# Tuning an antibody Fv against an acyl carrier protein

Our target is the acyl carrier protein from Pedobacter: MPELNNTEIIELLRAKIADHVKIEIDQVDPARNLDEIGLSSLQAVIISGELEDVLEVEIDPMIMFENKTINEVAEKIMQLTNG

We start from this Fv, with heavy (HC) and light (LC) chains each numbered sequentially: VH: DVQLQESGPSLVKPSQTLSLTCSVTGDSKRVRYFSWIRKFPGNRLEYMGYVELDGSAMYNPSLKSRISITRDTSKNQYYLDLNSVTTEDTATYYCANGRLRYWGQGTLVTVSA VL: DIVLTQSPATLSVTPGNSVSLSCRASQSEELVYHWYQQKSHESPRLLIKANSIRVSGIPSRFSGSGSGTDFTLSINSVETEDFGMYFCQQFYLYPFTFGGGTKLEIK

The predicted pose of the binder on its target:
């Protein structure tokens, strides 16, 4: 089971979001509201599944809708992976 | 792999509490969300809710006043309590993970006087 | 609650032929769909997640597609092991809801 620290999880999220939304990673501000980045519901669910594959832990598909920012999502992921 | 198995009574009287246990074996570390689903006679499926490993839970609003989903992580067991049952609660009850990828085999519970 | 309407209720097919199973939602644009197979005396089995992503180990003859309120499970060249019940589910807007099912049976 890979163990990622908070910064590594944030960067993983930024990379995944940038790739799916088709924007540059430096435009993905981890403190900004995910609604403002343009992430669709389908993209959010797909990204949560990709995170499960990388992190080898079950992640609620609604995680990006129950948490407003990448920072908040990363904090929840830290709780799931570290336990 | 992860295996889930429901256990509990097959017959419950009206007005009583239906209590079921889901036992998890195998690679249980990968499963963080534990759901209960039921299938009524006539093949209608209803998502009842889940509990996360941290103890937080989310319930179908139609059941919220009657349902409790809890866990005992030291035993790898997860519980469903459904209060004040009626014959309309007769169904096959399944436990599953949060993404409904892994399912137990199901247990038929009949509510009858 | 989101209502999912599956059609037809029963679909009879000769093995080797292809079929499509329909799932229609009462609301659109924010839903994510999963498809399940349930054979007699078995628990449901996830086939397709997130509208079109086939779960690992599911044969390539199964595929999911759709847009708006209309979603489809397709089975190319149906095999005898495919007969059983099929359910769609919306997996995004709580409470999660299931369709009433389509029974796939031998013609």
């Amino acid at each position: 089971m890979p163990e990622l620290n908070n910064t590594e999880i944030i960067e993983l999220l930024r990379a995944k979001i940038a790739d799916h939304v088709k924007i540059e990673i430096d435009q993905v501000d981890p403190a900004r509201n995910l609604d403002e980045i343009g992430l669709s519901s389908l993209q959010a669910v797909i990204i949560s599944g990709e995170l499960e594959d990388v992190l080898e832990v079950e992640i609620d598909p609604m995680i990006m809708f129950e948490n407003k920012t990448i920072n908040e999502v990363a904090e929840k992921i830290m709780q799931l992976t570290n336990g | 792999d992860v295996q889930l198995q429901e256990s509990g009574p097959s017959l419950v009287k009206p007005s009583q509490t239906l209590s079921l246990t889901c036992s998890v074996t195998g690679d249980s570390k990968r499963v963080r969300y534990f759901s209960w689903i039921r299938k009524f006679p006539g093949n209608r499926l209803e998502y009842m809710g889940y509990v996360e490993l941290d103890g937080s839970a989310m319930y179908n609003p139609s059941l919220k006043s009657r349902i409790s989903i809890t866990r005992d992580t030291s035993k790898n067991q997860y519980y469903l309590d459904l209060n004040s049952v009626t014959t309309e609660d007769t169904a096959t009850y399944y436990c599953a993970n949060g993404r409904l990828r892994y399912w137990g085999q199901g247990t038929l519970v009949t509510v009858s006087a | 609650d989101i209502v999912l309407t599956q059609s037809p209720a029963t679909l009879s097919v000769t093995p080797g032929n292809s079929v499509s199973l329909s799932c229609r939602a009462s609301q659109s644009e924010e839903l994510v769909y999963h498809w399940y197979q349930q054979k007699s005396h078995e628990s449901p089995r996830l086939l397709i997640k997130a509208n079109s992503i086939r779960v690992s180990g599911i044969p390539s003859r199964f595929s999911g597609s759709g847009s708006g309120t209309d979603f489809t499970l397709s089975i190319n060249s149906v095999e005898t092991e495919d007969f059983g019940m099929y359910f769609c589910q919306q997996f995004y807007l709580y409470p999660f809801t299931f369709g009433g099912g389509t029974k796939l049976e031998i013609k």

Every structure and outcome here is a computed prediction; nothing comes from an assay.

## 1. HC Lys29→Arg

Let's begin in CDR-H1, where HC Lys29→Arg leaves computed binding about level. The lysine has no stable partner, while the arginine reaches target Met1. Touching the target's N-terminus apparently adds little, so the starting design remains our baseline, the best design so far.

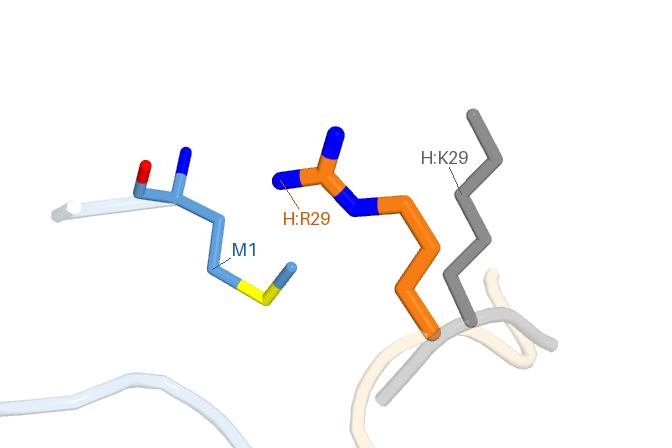
HC Lys29→Arg beside target Met1, with the old side chain gray, the new one orange and target residues blue. The close-ups each come from a single predicted structure, whose polar contacts are dashed; a bond that most other predictions lack is treated as absent in the text.

## 2. LC Phe91→Trp

In CDR-L3, LC Phe91→Trp underperforms in silico. Both rings rest against target Pro61, so the larger indole brings bulk without a new partner and may be harder to accommodate. We keep phenylalanine.

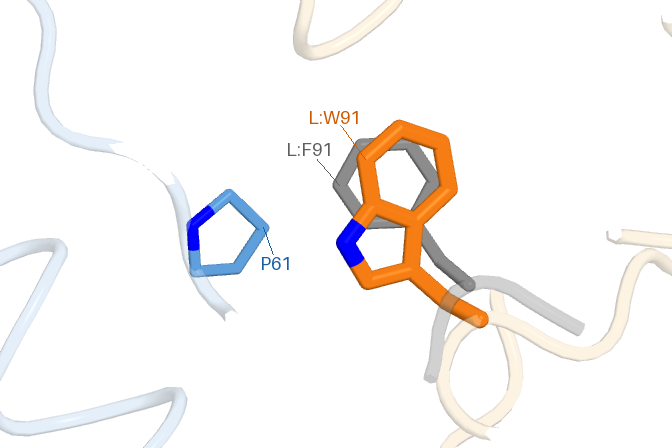
LC Phe91→Trp with target Pro61.

## 3. LC Glu30→Asn

LC Glu30→Asn, in CDR-L1, is predicted to be harmless, though no help. Glutamate only grazes target Ser41, whereas asparagine makes a backbone hydrogen bond to it. Trading the charge for that bond seems an even exchange, and the baseline stands.

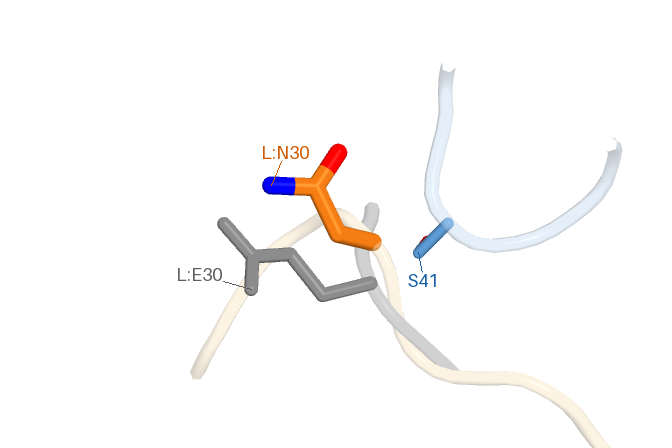
LC Glu30→Asn with target Ser41.

## 4. HC Gly98→Ile

Now to CDR-H3: with HC Gly98→Ile, computed binding goes up. Glycine offers only a backbone hydrogen bond to target Glu58. Isoleucine keeps that bond and lays its side chain against target Glu58, Asp60 and Pro61.

Notice that even an acidic stretch has carbon surface for a nonpolar group to cover, which plausibly explains the gain. Elsewhere, LC Glu30 settles against target Ser41, and HC Arg99 loses its backbone bond to target Glu58. This mutant becomes the baseline.

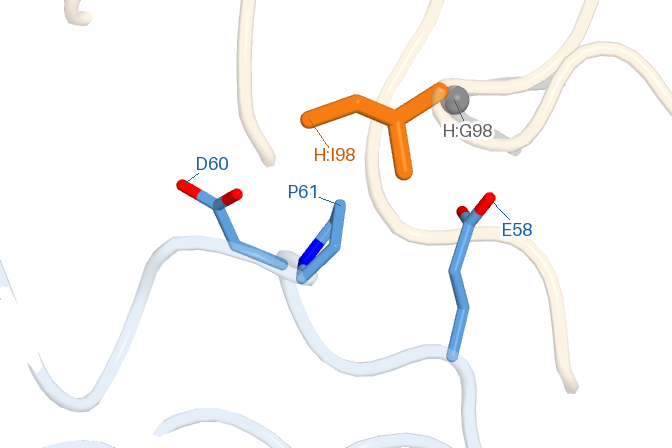
HC Gly98→Ile with target Glu58, Asp60 and Pro61.

## 5. LC Asn51→Ser

LC Asn51→Ser, in CDR-L2, comes out behind in the prediction. Either residue merely brushes target Leu42, and HC Arg99 even gains contact with target Ser48. The contacts don't explain this result. Asparagine stays.

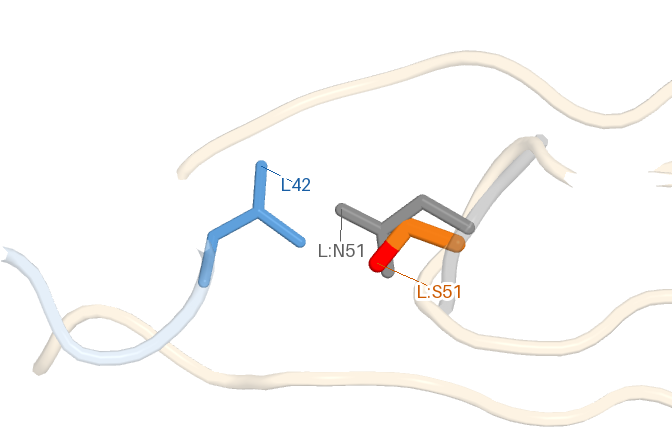
LC Asn51→Ser with target Leu42.

## 6. HC Arg99→Leu and LC Leu31→Gln

Together, HC Arg99→Leu in CDR-H3 and LC Leu31→Gln in CDR-L1 are predicted to impair binding. Consider what the arginine does on the target: it forms a salt bridge with Glu52, hydrogen-bonds to Ser48 and the Ile59 backbone, and lies against Glu52 and Pro61. Leucine retains only the proline contact, and HC Ile98 loses its own contact with that proline.

Neither residue at LC 31 engages the target steadily. The lost polar network is therefore the likelier cause, although this mutant cannot separate the two changes. We take neither forward.

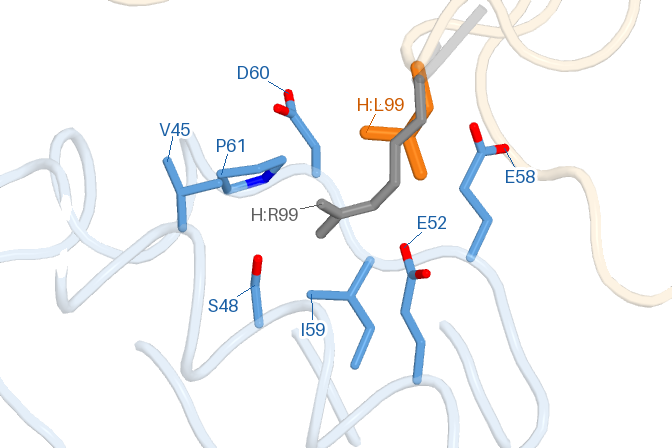
HC Arg99→Leu with target residues including Ser48, Glu52, Ile59 and Pro61.

## 7. LC Phe91→Trp

We return to LC Phe91→Trp, now with HC Ile98 present, and computed binding is essentially unchanged. Here phenylalanine touches target Val45 and Pro61, and tryptophan only Pro61. Packing also lapses between HC Asn97 and target Glu58, and between LC Tyr92 and target Ser41.

Those losses carry no clear penalty, so the cost of this change seems to depend on its surroundings. The baseline holds.

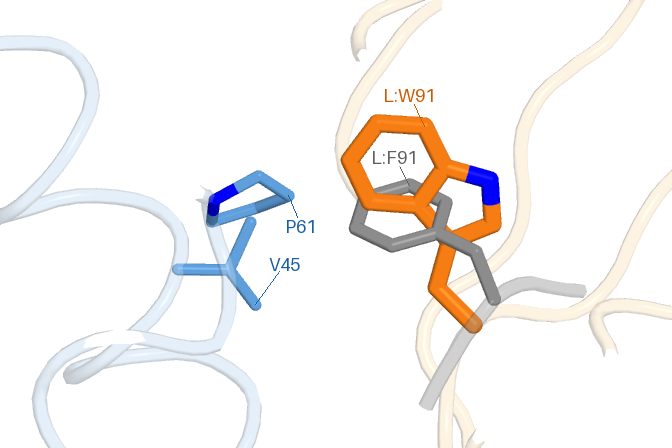
LC Phe91→Trp with target Val45 and Pro61.

## 8. HC Arg99→Trp and LC Tyr92→Leu

Pairing HC Arg99→Trp with LC Tyr92→Leu, in CDR-L3, is predicted to be harmful. Tryptophan covers target Val45, Ser48, Gly49 and Pro61 and preserves the bond to the Ile59 backbone, but forfeits the Glu52 salt bridge and the Ser48 hydrogen bond.

At LC 92, leucine keeps target Ser41 and exchanges Phe65 for Met62. HC Tyr33 also loses touch with target Ile59. Either change could be responsible, and we drop both.

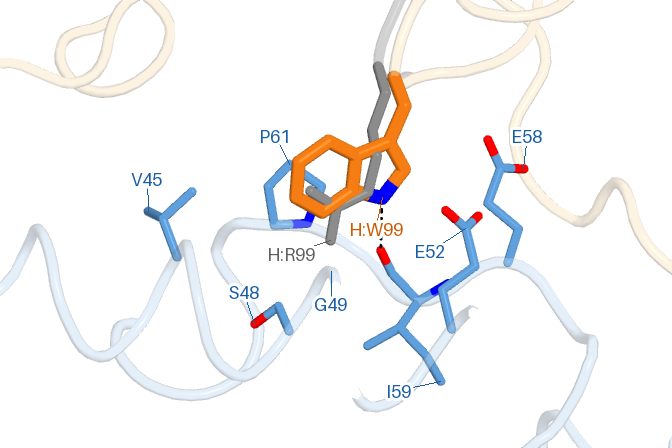
HC Arg99→Trp with target residues including Val45, Ser48, Gly49, Glu52 and Pro61.

## 9. HC Asp54→Glu

Over in CDR-H2, HC Asp54→Glu ties with the baseline in silico. Aspartate forms a salt bridge with target Lys76; the longer glutamate leans on target Gln79 instead, while HC Asn97 loses its packing against target Glu58. This particular salt bridge looks dispensable, but with nothing gained, aspartate stays.

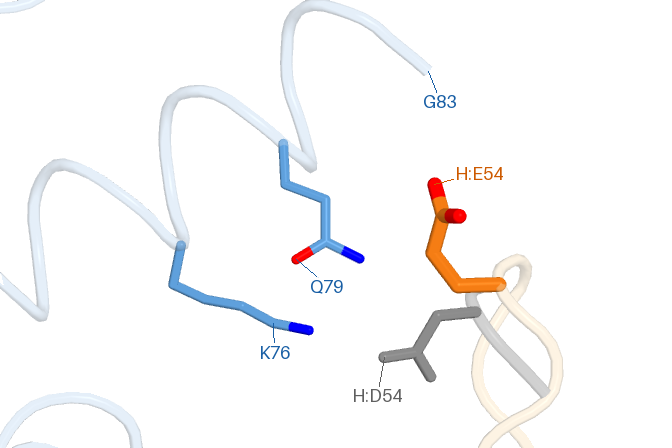
HC Asp54→Glu with target Lys76, Gln79 and Gly83.

## 10. HC Tyr33→Phe and HC Arg99→Tyr

With HC Tyr33→Phe in CDR-H1 and HC Arg99→Tyr in CDR-H3, computed binding goes down sharply. In the baseline, HC Tyr33 makes a backbone hydrogen bond to target Glu58 and contacts Glu58, Ile59, Asp60 and Leu80, while HC Arg99 holds its polar network around target Glu52.

The mutant cannot be placed reliably on the target, so we have no new contacts to read. Removing a hydroxyl and a positive charge together may undermine the heart of the interface, but we cannot apportion the blame. Neither change is kept.

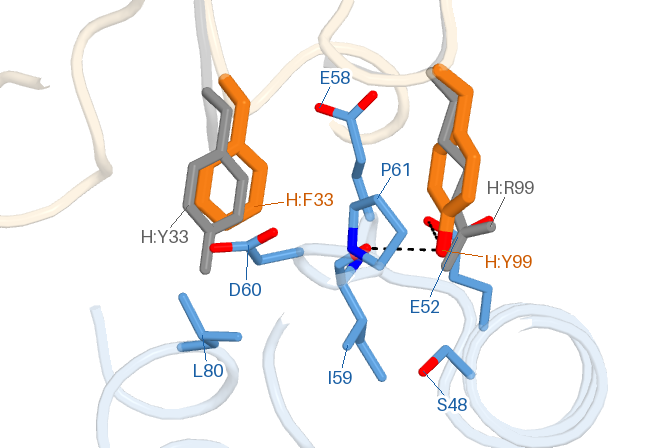
HC Tyr33→Phe and HC Arg99→Tyr with target residues including Glu52, Glu58, Asp60 and Leu80.

## 11. LC Phe91→Ile

LC Phe91→Ile outperforms the baseline in silico. Phenylalanine presses on target Val45 and Pro61, whereas isoleucine only skims Val45 and Met62. So we have less direct contact and a better prediction. Perhaps the smaller side chain lets the surrounding loops sit more comfortably, though the contacts alone don't show that. We carry isoleucine forward.

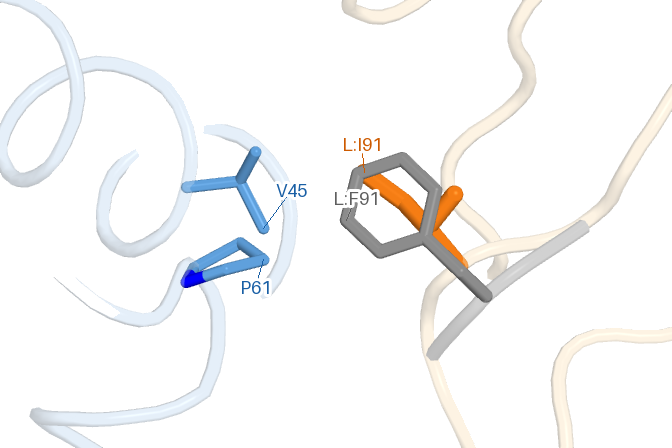
LC Phe91→Ile with target Val45 and Pro61.

## 12. LC Glu30→Asp and LC Leu31→Gly

Two adjacent CDR-L1 changes, LC Glu30→Asp and LC Leu31→Gly, come out ahead in the prediction. By now the glutamate hydrogen-bonds to both the side chain and backbone of target Ser41. The shorter aspartate keeps those bonds, adds one through its own backbone, and nestles against target Ser40 and Ser41.

Glycine, like the leucine before it, has no lasting target contact, but its flexibility may help the loop fit. Farther off, HC Arg30 gains target Val57 and HC Asp54 bonds to target Gln79, while LC Tyr92 leaves target Ser41. The credit belongs to the pair, and both enter the baseline.

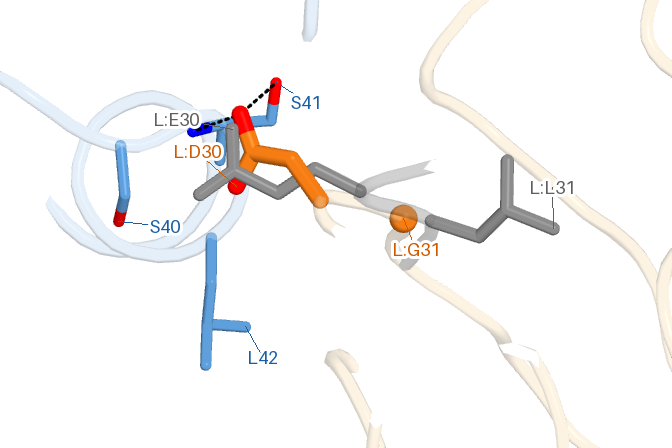
LC Glu30→Asp and LC Leu31→Gly with target Ser40, Ser41 and Leu42.

## 13. HC Lys29→Leu

HC Lys29→Leu makes no real difference to predicted binding. Neither side chain holds on to the target. Taken with the earlier arginine mutant, this suggests a tolerant position outside the main interface. We leave the lysine.

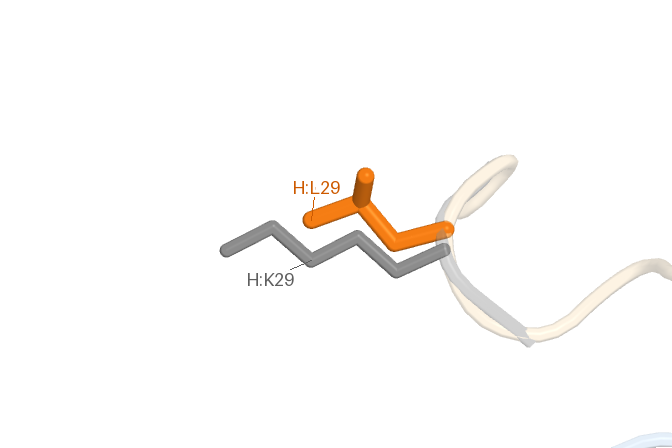
HC Lys29→Leu, with no target residue near enough to draw.

## 14. HC Arg99→Trp

On its own, HC Arg99→Trp is predicted to impair binding. Tryptophan spreads over target Val45, Ser48, Gly49, Glu52 and Pro61, and hydrogen-bonds to Glu52 and the Ile59 backbone. Yet arginine's salt bridge and its bond to target Ser48 are gone, and LC Asp30 loses its packing on target Ser40 and its backbone bond to Ser41.

Because this change is isolated, we have firmer grounds to infer that broad neutral contact cannot replace the charged group. Arginine stays.

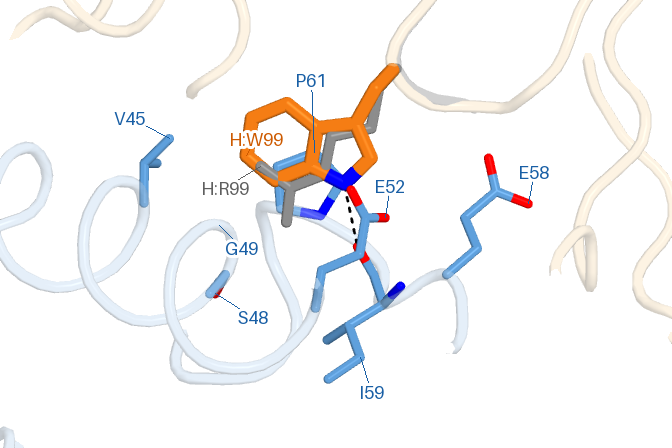
HC Arg99→Trp with target residues including Val45, Ser48, Glu52, Ile59 and Pro61.

## 15. LC Phe96→Arg

In CDR-L3, LC Phe96→Arg is predicted to be neutral. Arginine keeps phenylalanine's contact with target Met62 and adds a salt bridge to target Asp60. HC Tyr33 gains a bond to that aspartate's backbone, and LC Ile91 closes on target Val45 and Pro61.

Against that, HC Arg30, HC Ile98 and LC Tyr92 lose target Val57, Pro61 and Phe65, respectively. The gains and losses may simply cancel, and we keep the baseline.

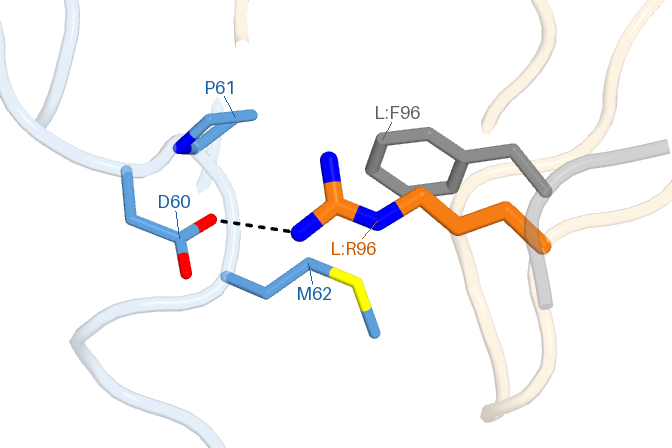
LC Phe96→Arg with target Asp60, Pro61 and Met62.

## 16. LC Ile91→Phe

The reversal LC Ile91→Phe underperforms in silico. Where isoleucine lightly touches target Val45, Pro61 and Met62, the ring sits firmly on Val45 and Pro61. But LC Tyr92 loses target Phe65, LC Phe96 loses target Met62, and HC Asp54 loses its bond to target Gln79. A ring here may make its contacts at its neighbors' expense. We retain isoleucine.

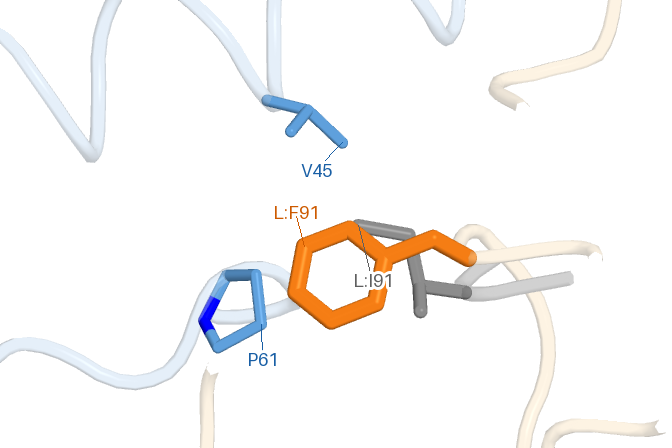
LC Ile91→Phe with target Val45 and Pro61.

## The resulting design and what the target wants

Our best design is mutant 12, carrying HC Gly98→Ile, LC Phe91→Ile, LC Glu30→Asp and LC Leu31→Gly: VH: DVQLQESGPSLVKPSQTLSLTCSVTGDSKRVRYFSWIRKFPGNRLEYMGYVELDGSAMYNPSLKSRISITRDTSKNQYYLDLNSVTTEDTATYYCANIRLRYWGQGTLVTVSA VL: DIVLTQSPATLSVTPGNSVSLSCRASQSEDGVYHWYQQKSHESPRLLIKANSIRVSGIPSRFSGSGSGTDFTLSINSVETEDFGMYFCQQIYLYPFTFGGGTKLEIK

It comes out far ahead of the start in the prediction, with moderate confidence in the modelled interface.

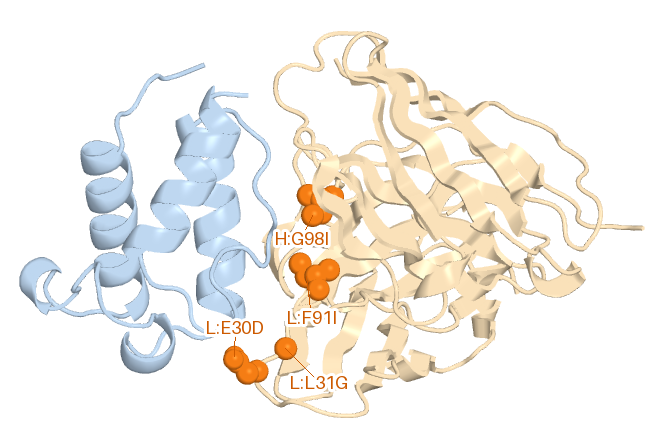
The final complex, with the target pale blue, the binder pale orange and side chains that differ from the start as orange spheres.

So what do the predictions favor? At the center, they favor arginine at HC 99, pairing with target Glu52 and bonding to Ser48 and the Ile59 backbone. Beside it, they prefer nonpolar isoleucine to glycine at HC 98, covering target Glu58, Asp60 and Pro61. HC Arg30, Arg32, Tyr33 and Asn97 also converge on target Glu58, and HC Glu52 pairs with target Lys76, though none of these is tested alone.

On the light chain, they favor a short acid at LC 30 together with glycine at LC 31, with the acid facing target Ser40 and Ser41. They also favor a modest aliphatic side chain at LC 91, while aromatic LC Tyr92, Tyr94 and Phe96 cover target Phe65 and Met62, and LC Val32 and Ile53 meet the helix bearing target Leu42, Val45 and Ile46.

The predictions argue against neutral replacements for HC Arg99, especially tyrosine combined with HC Tyr33→Phe, against aromatic rings at LC 91, and against serine at LC 51. The changes tried at HC 29, HC 54 and LC 96 offer no predicted gain, so weigh any new contact against what the rest of the interface gives up for it.